A tyrosine at the end of one helix is the landmark of this site on the target, an AraC/XylS-type helix-turn-helix protein from Actinomycetes, of which the sequence here may be a single domain. The binder was an antibody Fv. All structures and binding effects below came from computation, and none was measured.

Target sequence: MQLAFRRHLDLTPMAYLRQVRLGRAHEDLLAGGGPVTSVAHRWGYAHAGRFAVDYRRAYGVPPSETLRKNT

Starting design: VH: QVQLVESGGGLVKPGGSLRLSCAASGFTFSLYLMTWIRQAPGQGLEWVSYINLGSTTIYYADSVKGRFTISRDNAKNSLFLQMNSLRVEDTAVYYCARYRIVYSMDVWGQGTTVTVSS VL: DIQMTQSPSSLSASVGDRVTITCRASQSIISILNWYQQKPGKAPKLLIYAASSLQSGVPSRFSGSGSGTDFTLTISSLQPEDFATYYCQQSILGTPWTFGQGTRLEIK

The two are predicted to dock like this:
């Protein structure tokens, strides 16, 4: 059940939209466009914590690490 | 400027192994998702594998699952592809590329040739 | 897996012609669709990303359009250096990435 459910979520319109939002956020962080909370709000996250969870799941690092390393 | 350089290709017999390397320069390697793409002689492009920034999400094409392993060393600006149990159909030029998320593979290496032949 | 089908497989055209190449996805990929150009013996080069965004340094005669499942690459006035093979590709994270089979463009 979990594997079938996960495969379904990977193909849903919401998963695609999340990829777009997170990718736009990643590009903002690469450009030095912090702070992390501002980037999260720009791309539709009410809370930086949820943004950080989604970002880390997709990219394997926290968004603050992407911002810090781009100096 | 921004550059990716593949190495480690060669001639190997079926069942053999090779390890490909991709050296990055001119950009902050650890900030990019990385990918391997291959192209058999006279054929189209085939995606092989990608790995995210922190190596926590890794995907493989079905044709290579269980035989190939992608990895990265962010401190050394290097991407790797360990290829085991090689088959004749793995014969190709192997490219590494960096991926700008949502966008695309905007930087490619020159490729390294793998030939699997008896 | 998301299958990507290009049309045509090959095409001959004259310098100055308007050229259109199409790409169809087996399911919606929204706008996560890229176009690459590859010349013989060279690595592919990104032309268009996110369906319609022109990559830096790519001539403005190249344009992309479409969303969902149907996408088009257009060259508005073909030049001799545009002889190449063109590939579409979807890059949905969390799924296997797939390329179209390619379109070989030959200049008459």

Binder residues carry the prefix H: or L: for the heavy or light chain, and target residues have no prefix. Numbering runs sequentially along each chain, without an antibody scheme.

In the starting model, CDR-H2 lay against the landmark, Tyr59, and hydrogen-bonded to the backbone around it. CDR-H1 covered His26 and Leu30, CDR-H3 crossed the helix from Val20 to Glu27, and the light chain met Tyr16 and Gln19. Each mutant was built from and compared with the working design, meaning the best one up to that point.

With H:Ile101→Ser introduced into CDR-H3, predicted binding stayed about the same. The isoleucine had packed against Gly23 and Tyr59. Serine gave up Tyr59 but stayed on Gly23 and hydrogen-bonded to its backbone, while H:Val102 gained a backbone hydrogen bond to Gln19 and H:Tyr103 left Glu27. New polar contacts may have offset the lost packing. The isoleucine was retained.

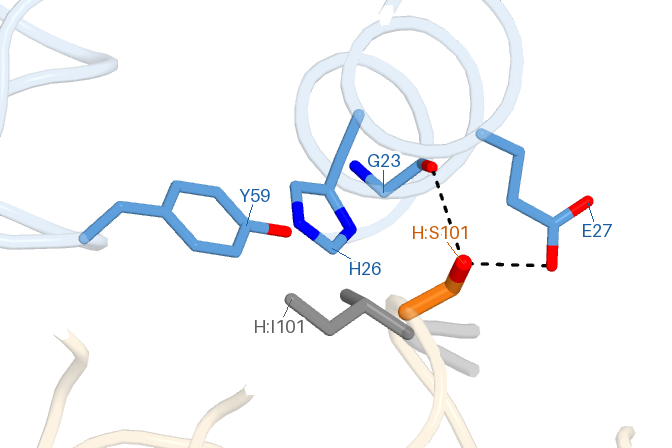
H:Ile101→Ser near Gly23, His26, Glu27 and Tyr59, with the old side chain gray, the new one orange and target residues blue. These views use one predicted model apiece and draw its polar contacts as dashes; the text follows the consensus of the predictions, so the two can differ.

L:Ile29→Leu, placed in CDR-L1, shifted predicted binding favorably by a large margin. Isoleucine had only grazed Tyr16, and leucine only grazed Leu11. Next door, L:Ile30 gained packing on Leu11, while H:Thr57 lost its hydrogen bond to the Arg57 backbone. Such light contact hardly explains the gain, so leucine perhaps acted by reshaping its loop. This mutant became the working design.

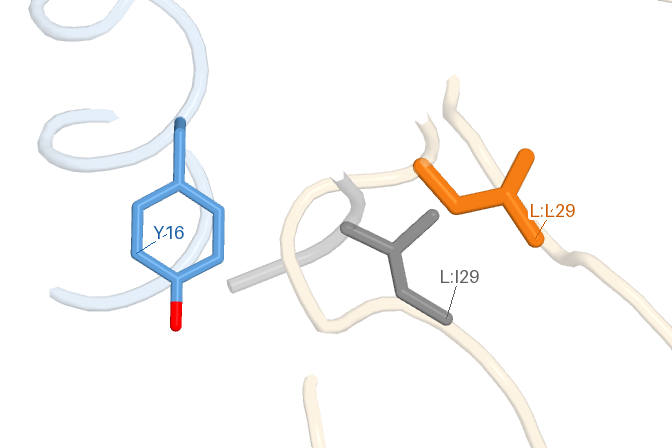
L:Ile29→Leu, shown with Tyr16.

Following L:Ile92→Val in CDR-L3, the binder was predicted to bind much more weakly. Both side chains packed on Leu11. Elsewhere, H:Leu33 lost Tyr59 and H:Val102 reached Arg24. Valine is one carbon shorter and may have filled the space beside Leu11 less well, though the size of the loss was not evident from the contacts. It was dropped.

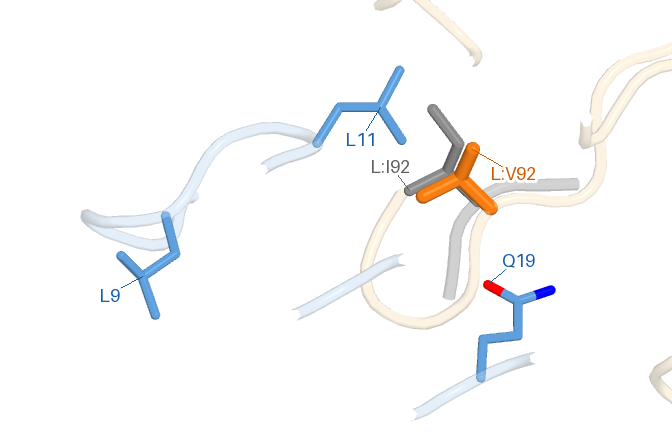
L:Ile92→Val among Leu9, Leu11 and Gln19.

When L:Thr95→Val was introduced into the same loop, modelled binding weakened sharply, and the substitution was discarded. Neither residue held a steady target contact. L:Ile30 lost Leu11, although L:Gln27 picked it up, H:Asp62 formed a salt bridge with Arg7, and H:Tyr99 hydrogen-bonded to Gln19. These changes did not explain the outcome. Valine has nearly the shape of threonine, so the missing hydroxyl may have mattered to the loop itself.

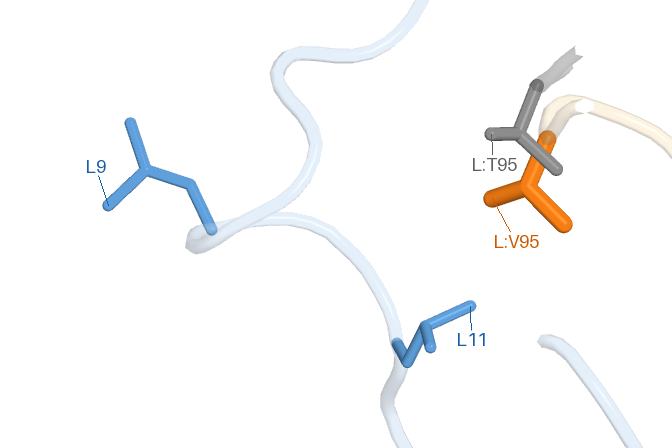
L:Thr95→Val, shown with Leu9 and Leu11.

H:Ile101→His, placed in the working design, shifted predicted binding unfavorably. Isoleucine's packing on Gln19, Gly23 and Tyr59 gave way to a backbone hydrogen bond with Glu27, and the binder moved on the target. Some contacts formed elsewhere, but H:Tyr103 lost Arg24 and Glu27, and L:Ile30 lost Leu11. Since serine had been tolerated, the ring was probably too bulky against Gly23. Isoleucine stayed.

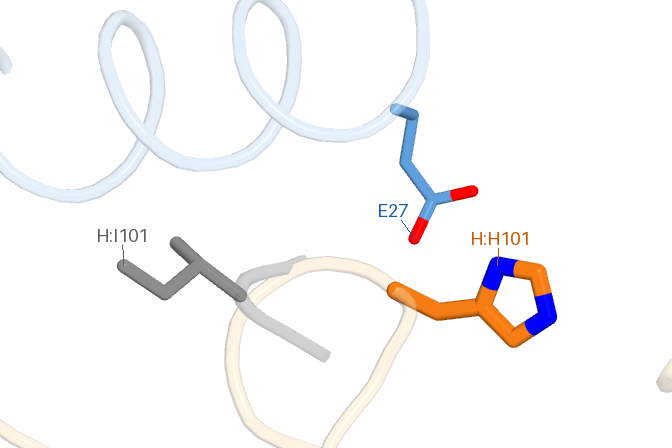
H:Ile101→His beside Glu27, with the old binder superimposed on the new pose.

Following H:Tyr103→Asp in CDR-H3, the binder was expected to bind far more weakly. Tyrosine had hydrogen-bonded to Arg24 and packed on Glu27, whereas aspartate made no lasting contact. A new hydrogen bond from L:Gln27 to the Leu9 backbone did not compensate. Aspartate likely lacked the reach of the ring, and its charge would suit Glu27 poorly. It was not kept.

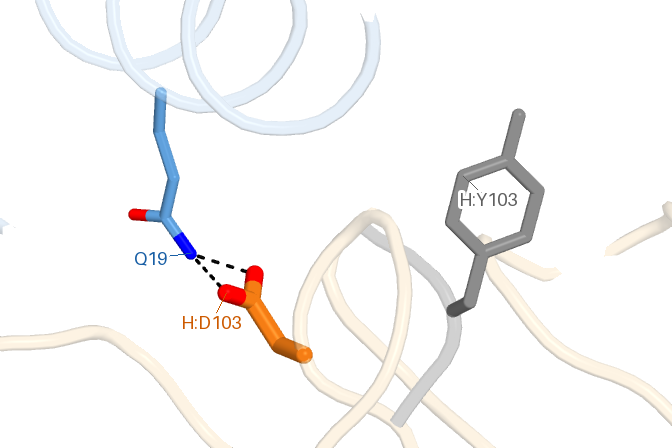
H:Tyr103→Asp, shown with Gln19 and with the old binder superimposed on the new pose.

With H:Tyr103→Pro introduced, predicted binding fell steeply, and this mutant was set aside. The complex could not be modelled with confidence, leaving no new contacts to interpret. Like aspartate, proline lacks the aromatic ring and hydroxyl that had served Arg24 and Glu27, and it also restricts the backbone.

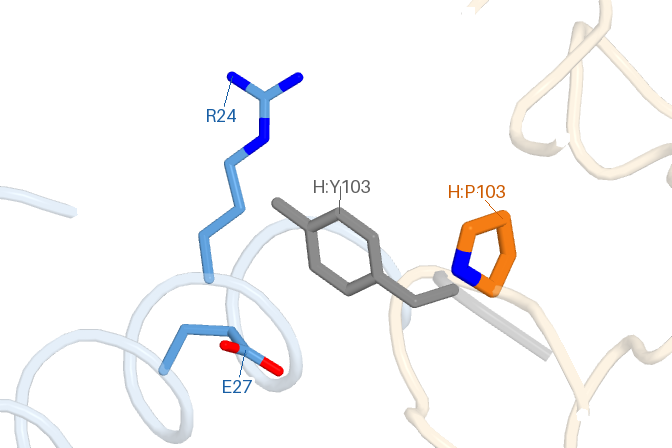
H:Tyr103→Pro beside Arg24 and Glu27.

H:Val102→Thr, one position earlier in CDR-H3, moved computed binding far in the unfavorable direction. Valine had packed on Val20, and the threonine mutant had no reliable placement on the target. Swapping a methyl for a hydroxyl against a hydrophobic side chain may have carried a desolvation cost. Valine was retained.

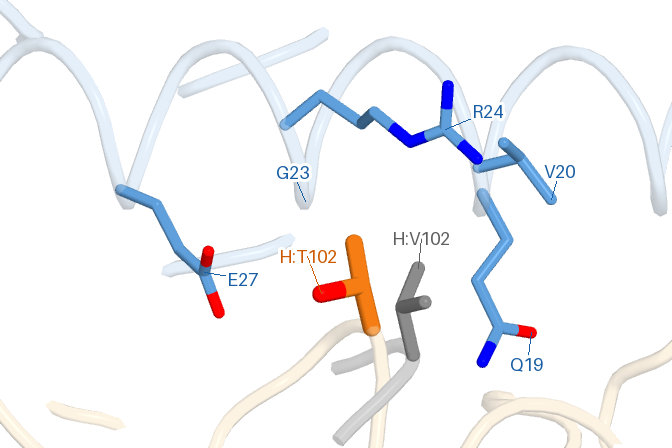
H:Val102→Thr, shown with Gln19, Val20, Gly23, Arg24 and Glu27.

Following L:Leu93→Asp in CDR-L3, the binder was predicted to bind about as strongly as before. Aspartate kept leucine's packing on Gln19 and added a backbone hydrogen bond to it. H:Trp47 and H:Tyr59 gained Phe5, while H:Ile101 traded Gln19 and Tyr59 for Arg24, and H:Val102 lost Val20. A hydrophobic side chain seemed dispensable beside the polar Gln19, but the working design was left unchanged.

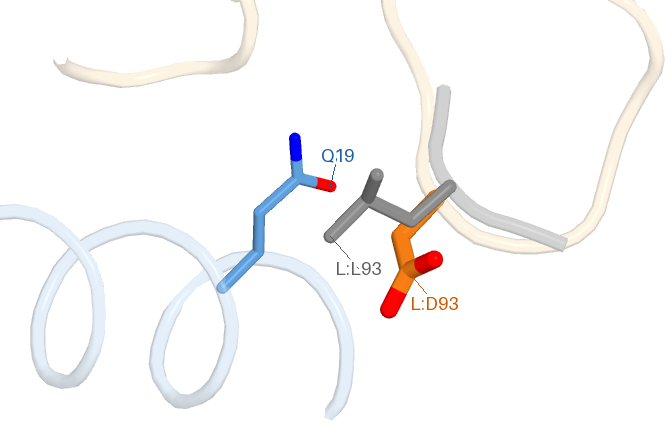
L:Leu93→Asp beside Gln19.

When L:Ile92→Thr was introduced, modelled binding weakened, so isoleucine stayed. Threonine still packed on Leu11, but the binder settled differently. H:Ile101 left Gln19 and Tyr59 for Arg24, H:Val102 left Val20, and new packing formed on Phe5 and Gln19. Both shorter residues tried here lost ground, valine more so, suggesting that length mattered more than polarity.

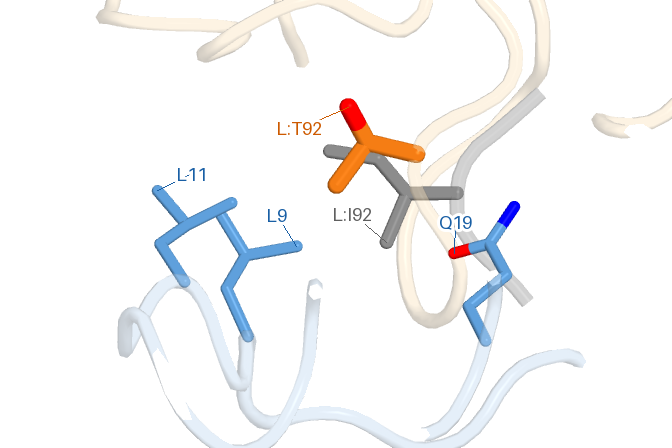
L:Ile92→Thr among Leu9, Leu11 and Gln19.

H:Asn52→Glu, placed in CDR-H2, gave a large unfavorable shift in predicted binding and was dropped. Asparagine had hydrogen-bonded to the Ala58 backbone and packed on Tyr59. With glutamate, the binding mode was uncertain. Carbonyls at the end of a helix favor a hydrogen-bond donor, which an amide supplies and a longer, charged carboxylate does not.

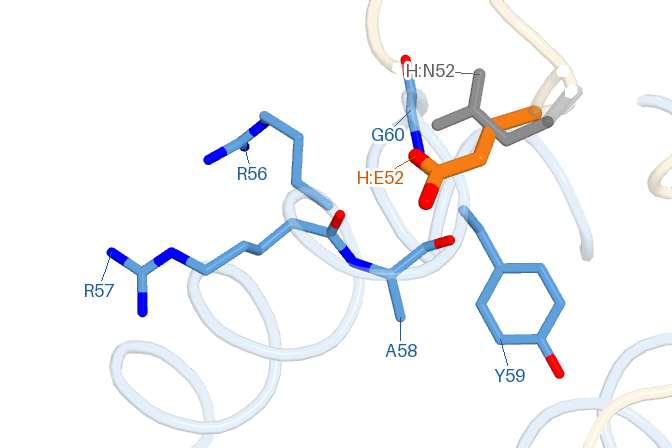
H:Asn52→Glu, shown with Arg56, Arg57, Ala58, Tyr59 and Gly60.

Following H:Thr57→Ile in the same loop, the binder was computed to bind much more weakly. Threonine had only brushed Arg57 in the working design. Isoleucine packed on Ala58, but L:Ile30 lost Leu11. The larger side chain may have nudged the Fv, and it could not make the hydrogen bond that threonine made in some models. Threonine was retained.

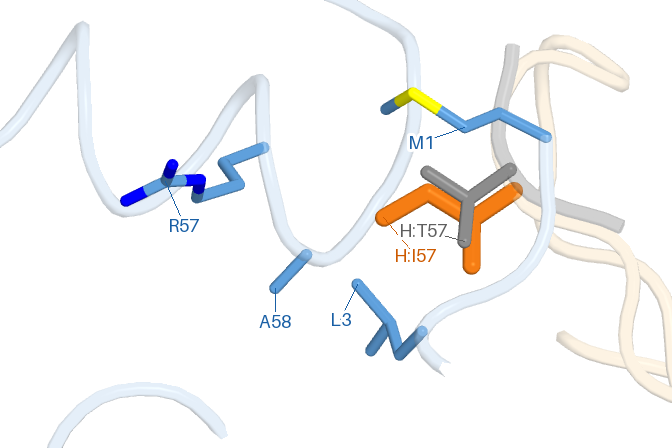
H:Thr57→Ile, shown with Met1, Leu3, Arg57 and Ala58.

With L:Ile30→Phe introduced into CDR-L1, predicted binding improved. Isoleucine had packed on Leu11 and Tyr16, and phenylalanine extended this to Thr12 and Pro13. H:Thr57 regained its bond to the Arg57 backbone, H:Val102 moved from Val20 toward Gly23 and Arg24, and H:Tyr103 lost its bond to Arg24. The broad ring probably covered this largely hydrophobic patch more fully. This became the working design.

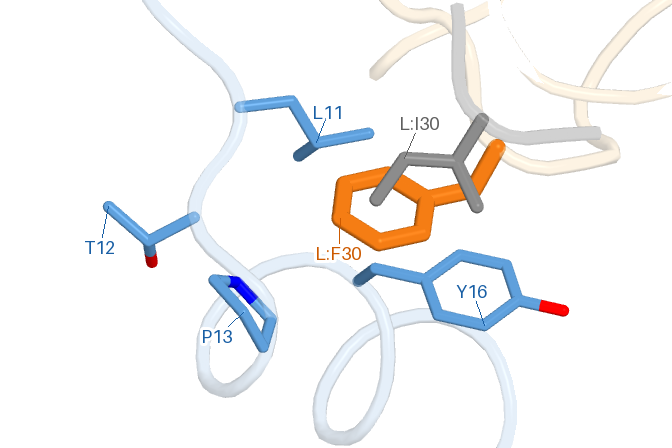
L:Ile30→Phe against Leu11, Thr12, Pro13 and Tyr16.

L:Thr95→Asp, placed in that design, shifted modelled binding unfavorably and was not kept. Threonine by then packed on Leu9. Aspartate lost that contact and merely skimmed Arg6, while H:Val102 lost Arg24 and Glu27. With both a nonpolar and a charged replacement faring worse, threonine's combination of methyl and hydroxyl appeared to suit the position.

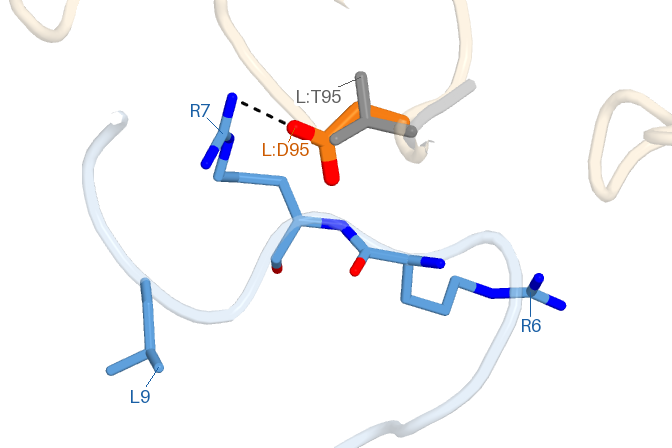
L:Thr95→Asp near Arg6, Arg7 and Leu9.

Following H:Asn52→Tyr, the binder was predicted to bind far more weakly, and asparagine stayed. No dependable arrangement of the complex emerged to replace the contacts with Ala58 and Tyr59. Taken with the glutamate mutant, this suggested little room for a larger side chain where CDR-H2 met the target backbone.

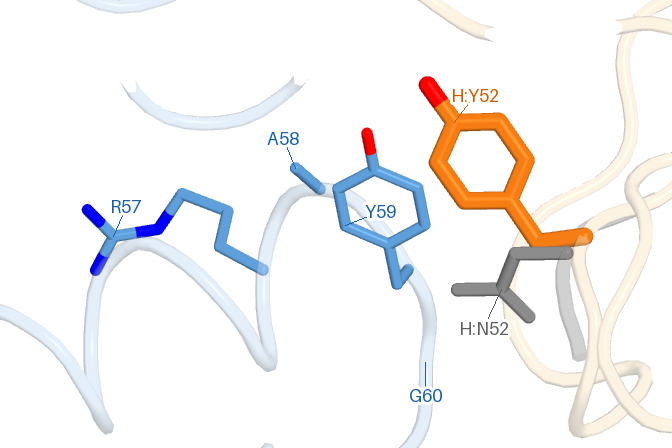
H:Asn52→Tyr, shown with Arg57, Ala58, Tyr59 and Gly60.

When L:Leu29→Val was introduced, computed binding weakened. Leucine's faint touch on Leu11 disappeared, and H:Val102 lost Glu27. Valine, like the original isoleucine, branches at the beta carbon, so leucine's shape may have supported CDR-L1 better than either. Leucine was retained.

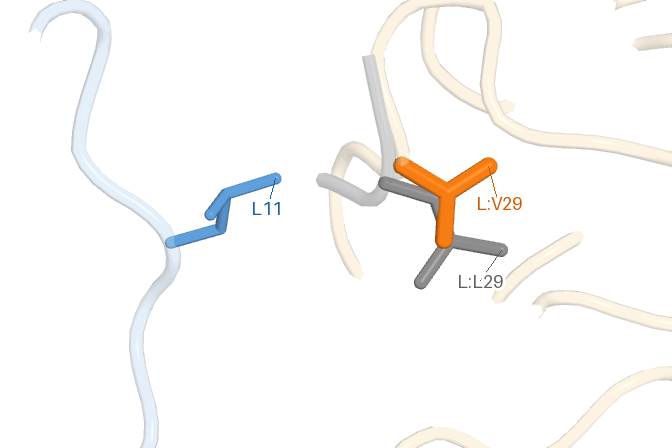
L:Leu29→Val near Leu11.

L:Ser91→Asp, placed in CDR-L3, shifted predicted binding favorably. Both residues hydrogen-bonded to Gln19 through their backbone, and H:Val102 returned to Val20 from Arg24 and Glu27. A negative charge might suit this arginine-rich target, but aspartate formed no salt bridge, and the contacts left the gain largely unexplained. The substitution was carried into the working design.

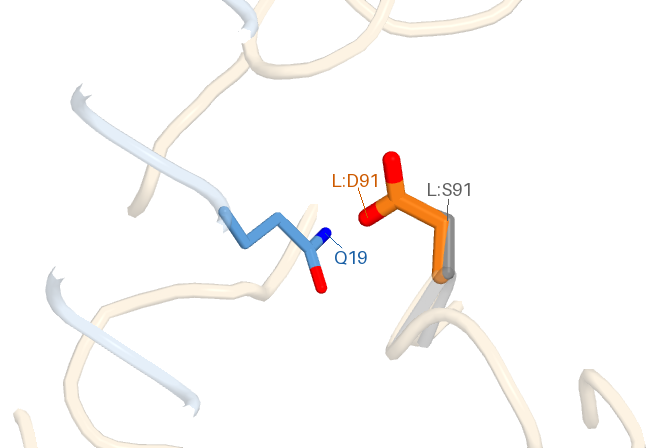
L:Ser91→Asp beside Gln19.

Following L:Phe30→Tyr, the binder was expected to bind about as strongly as before. Tyrosine kept the packing on Leu11, Thr12, Pro13 and Tyr16 and added a hydrogen bond to the Leu11 backbone. The ring seemed to supply the benefit, with the new bond perhaps only repaying the hydroxyl's loss of water. Phenylalanine stayed.

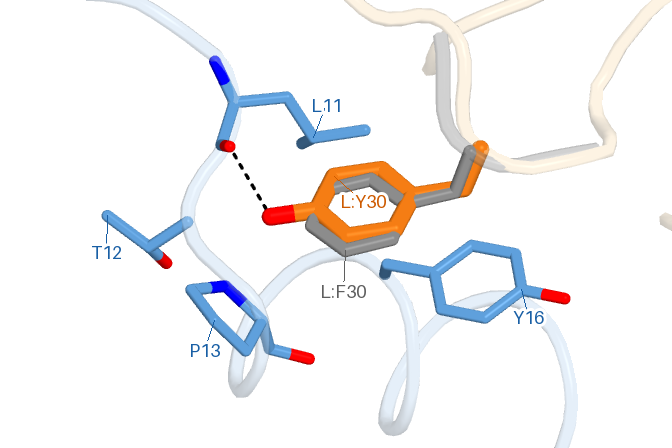
L:Phe30→Tyr against Leu11, Thr12, Pro13 and Tyr16.

The best design overall was L:Ile29→Leu + L:Ile30→Phe + L:Ser91→Asp, with the heavy chain unchanged. Its interface was modelled with confidence, and its predicted binding was far better than that of the starting design.

Final design: VH: QVQLVESGGGLVKPGGSLRLSCAASGFTFSLYLMTWIRQAPGQGLEWVSYINLGSTTIYYADSVKGRFTISRDNAKNSLFLQMNSLRVEDTAVYYCARYRIVYSMDVWGQGTTVTVSS VL: DIQMTQSPSSLSASVGDRVTITCRASQSLFSILNWYQQKPGKAPKLLIYAASSLQSGVPSRFSGSGSGTDFTLTISSLQPEDFATYYCQQDILGTPWTFGQGTRLEIK

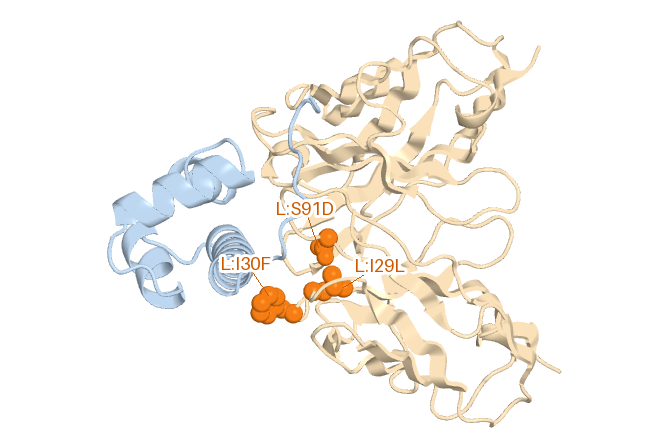
The whole final complex, with the target pale blue, the binder pale orange and side chains that differ from the start as orange spheres.

Around Tyr59, the predictions favored small polar side chains able to bond to the target backbone, namely H:Asn52 and H:Thr57, and disfavored larger replacements. Along the helix from Val20 to Glu27, they favored nonpolar H:Val102 and aromatic H:Tyr103, with isoleucine or serine, but not histidine, at H:101. The H:Arg100 salt bridge to Glu27 and the CDR-H1 contacts with His26 and Leu30 were present in both the starting and final models but went untested.

On the light chain, the predictions favored an aromatic ring at L:30 over the patch from Leu11 to Tyr16, leucine rather than a beta-branched residue at L:29, and the full length of L:Ile92 against Leu11. Near Gln19, aspartate was preferred to serine at L:91 and tolerated at L:93. The changes to avoid were added bulk at H:52 or H:57, a hydroxyl at H:102, loss of the H:103 ring, shortening at L:92, and valine or aspartate in place of L:Thr95.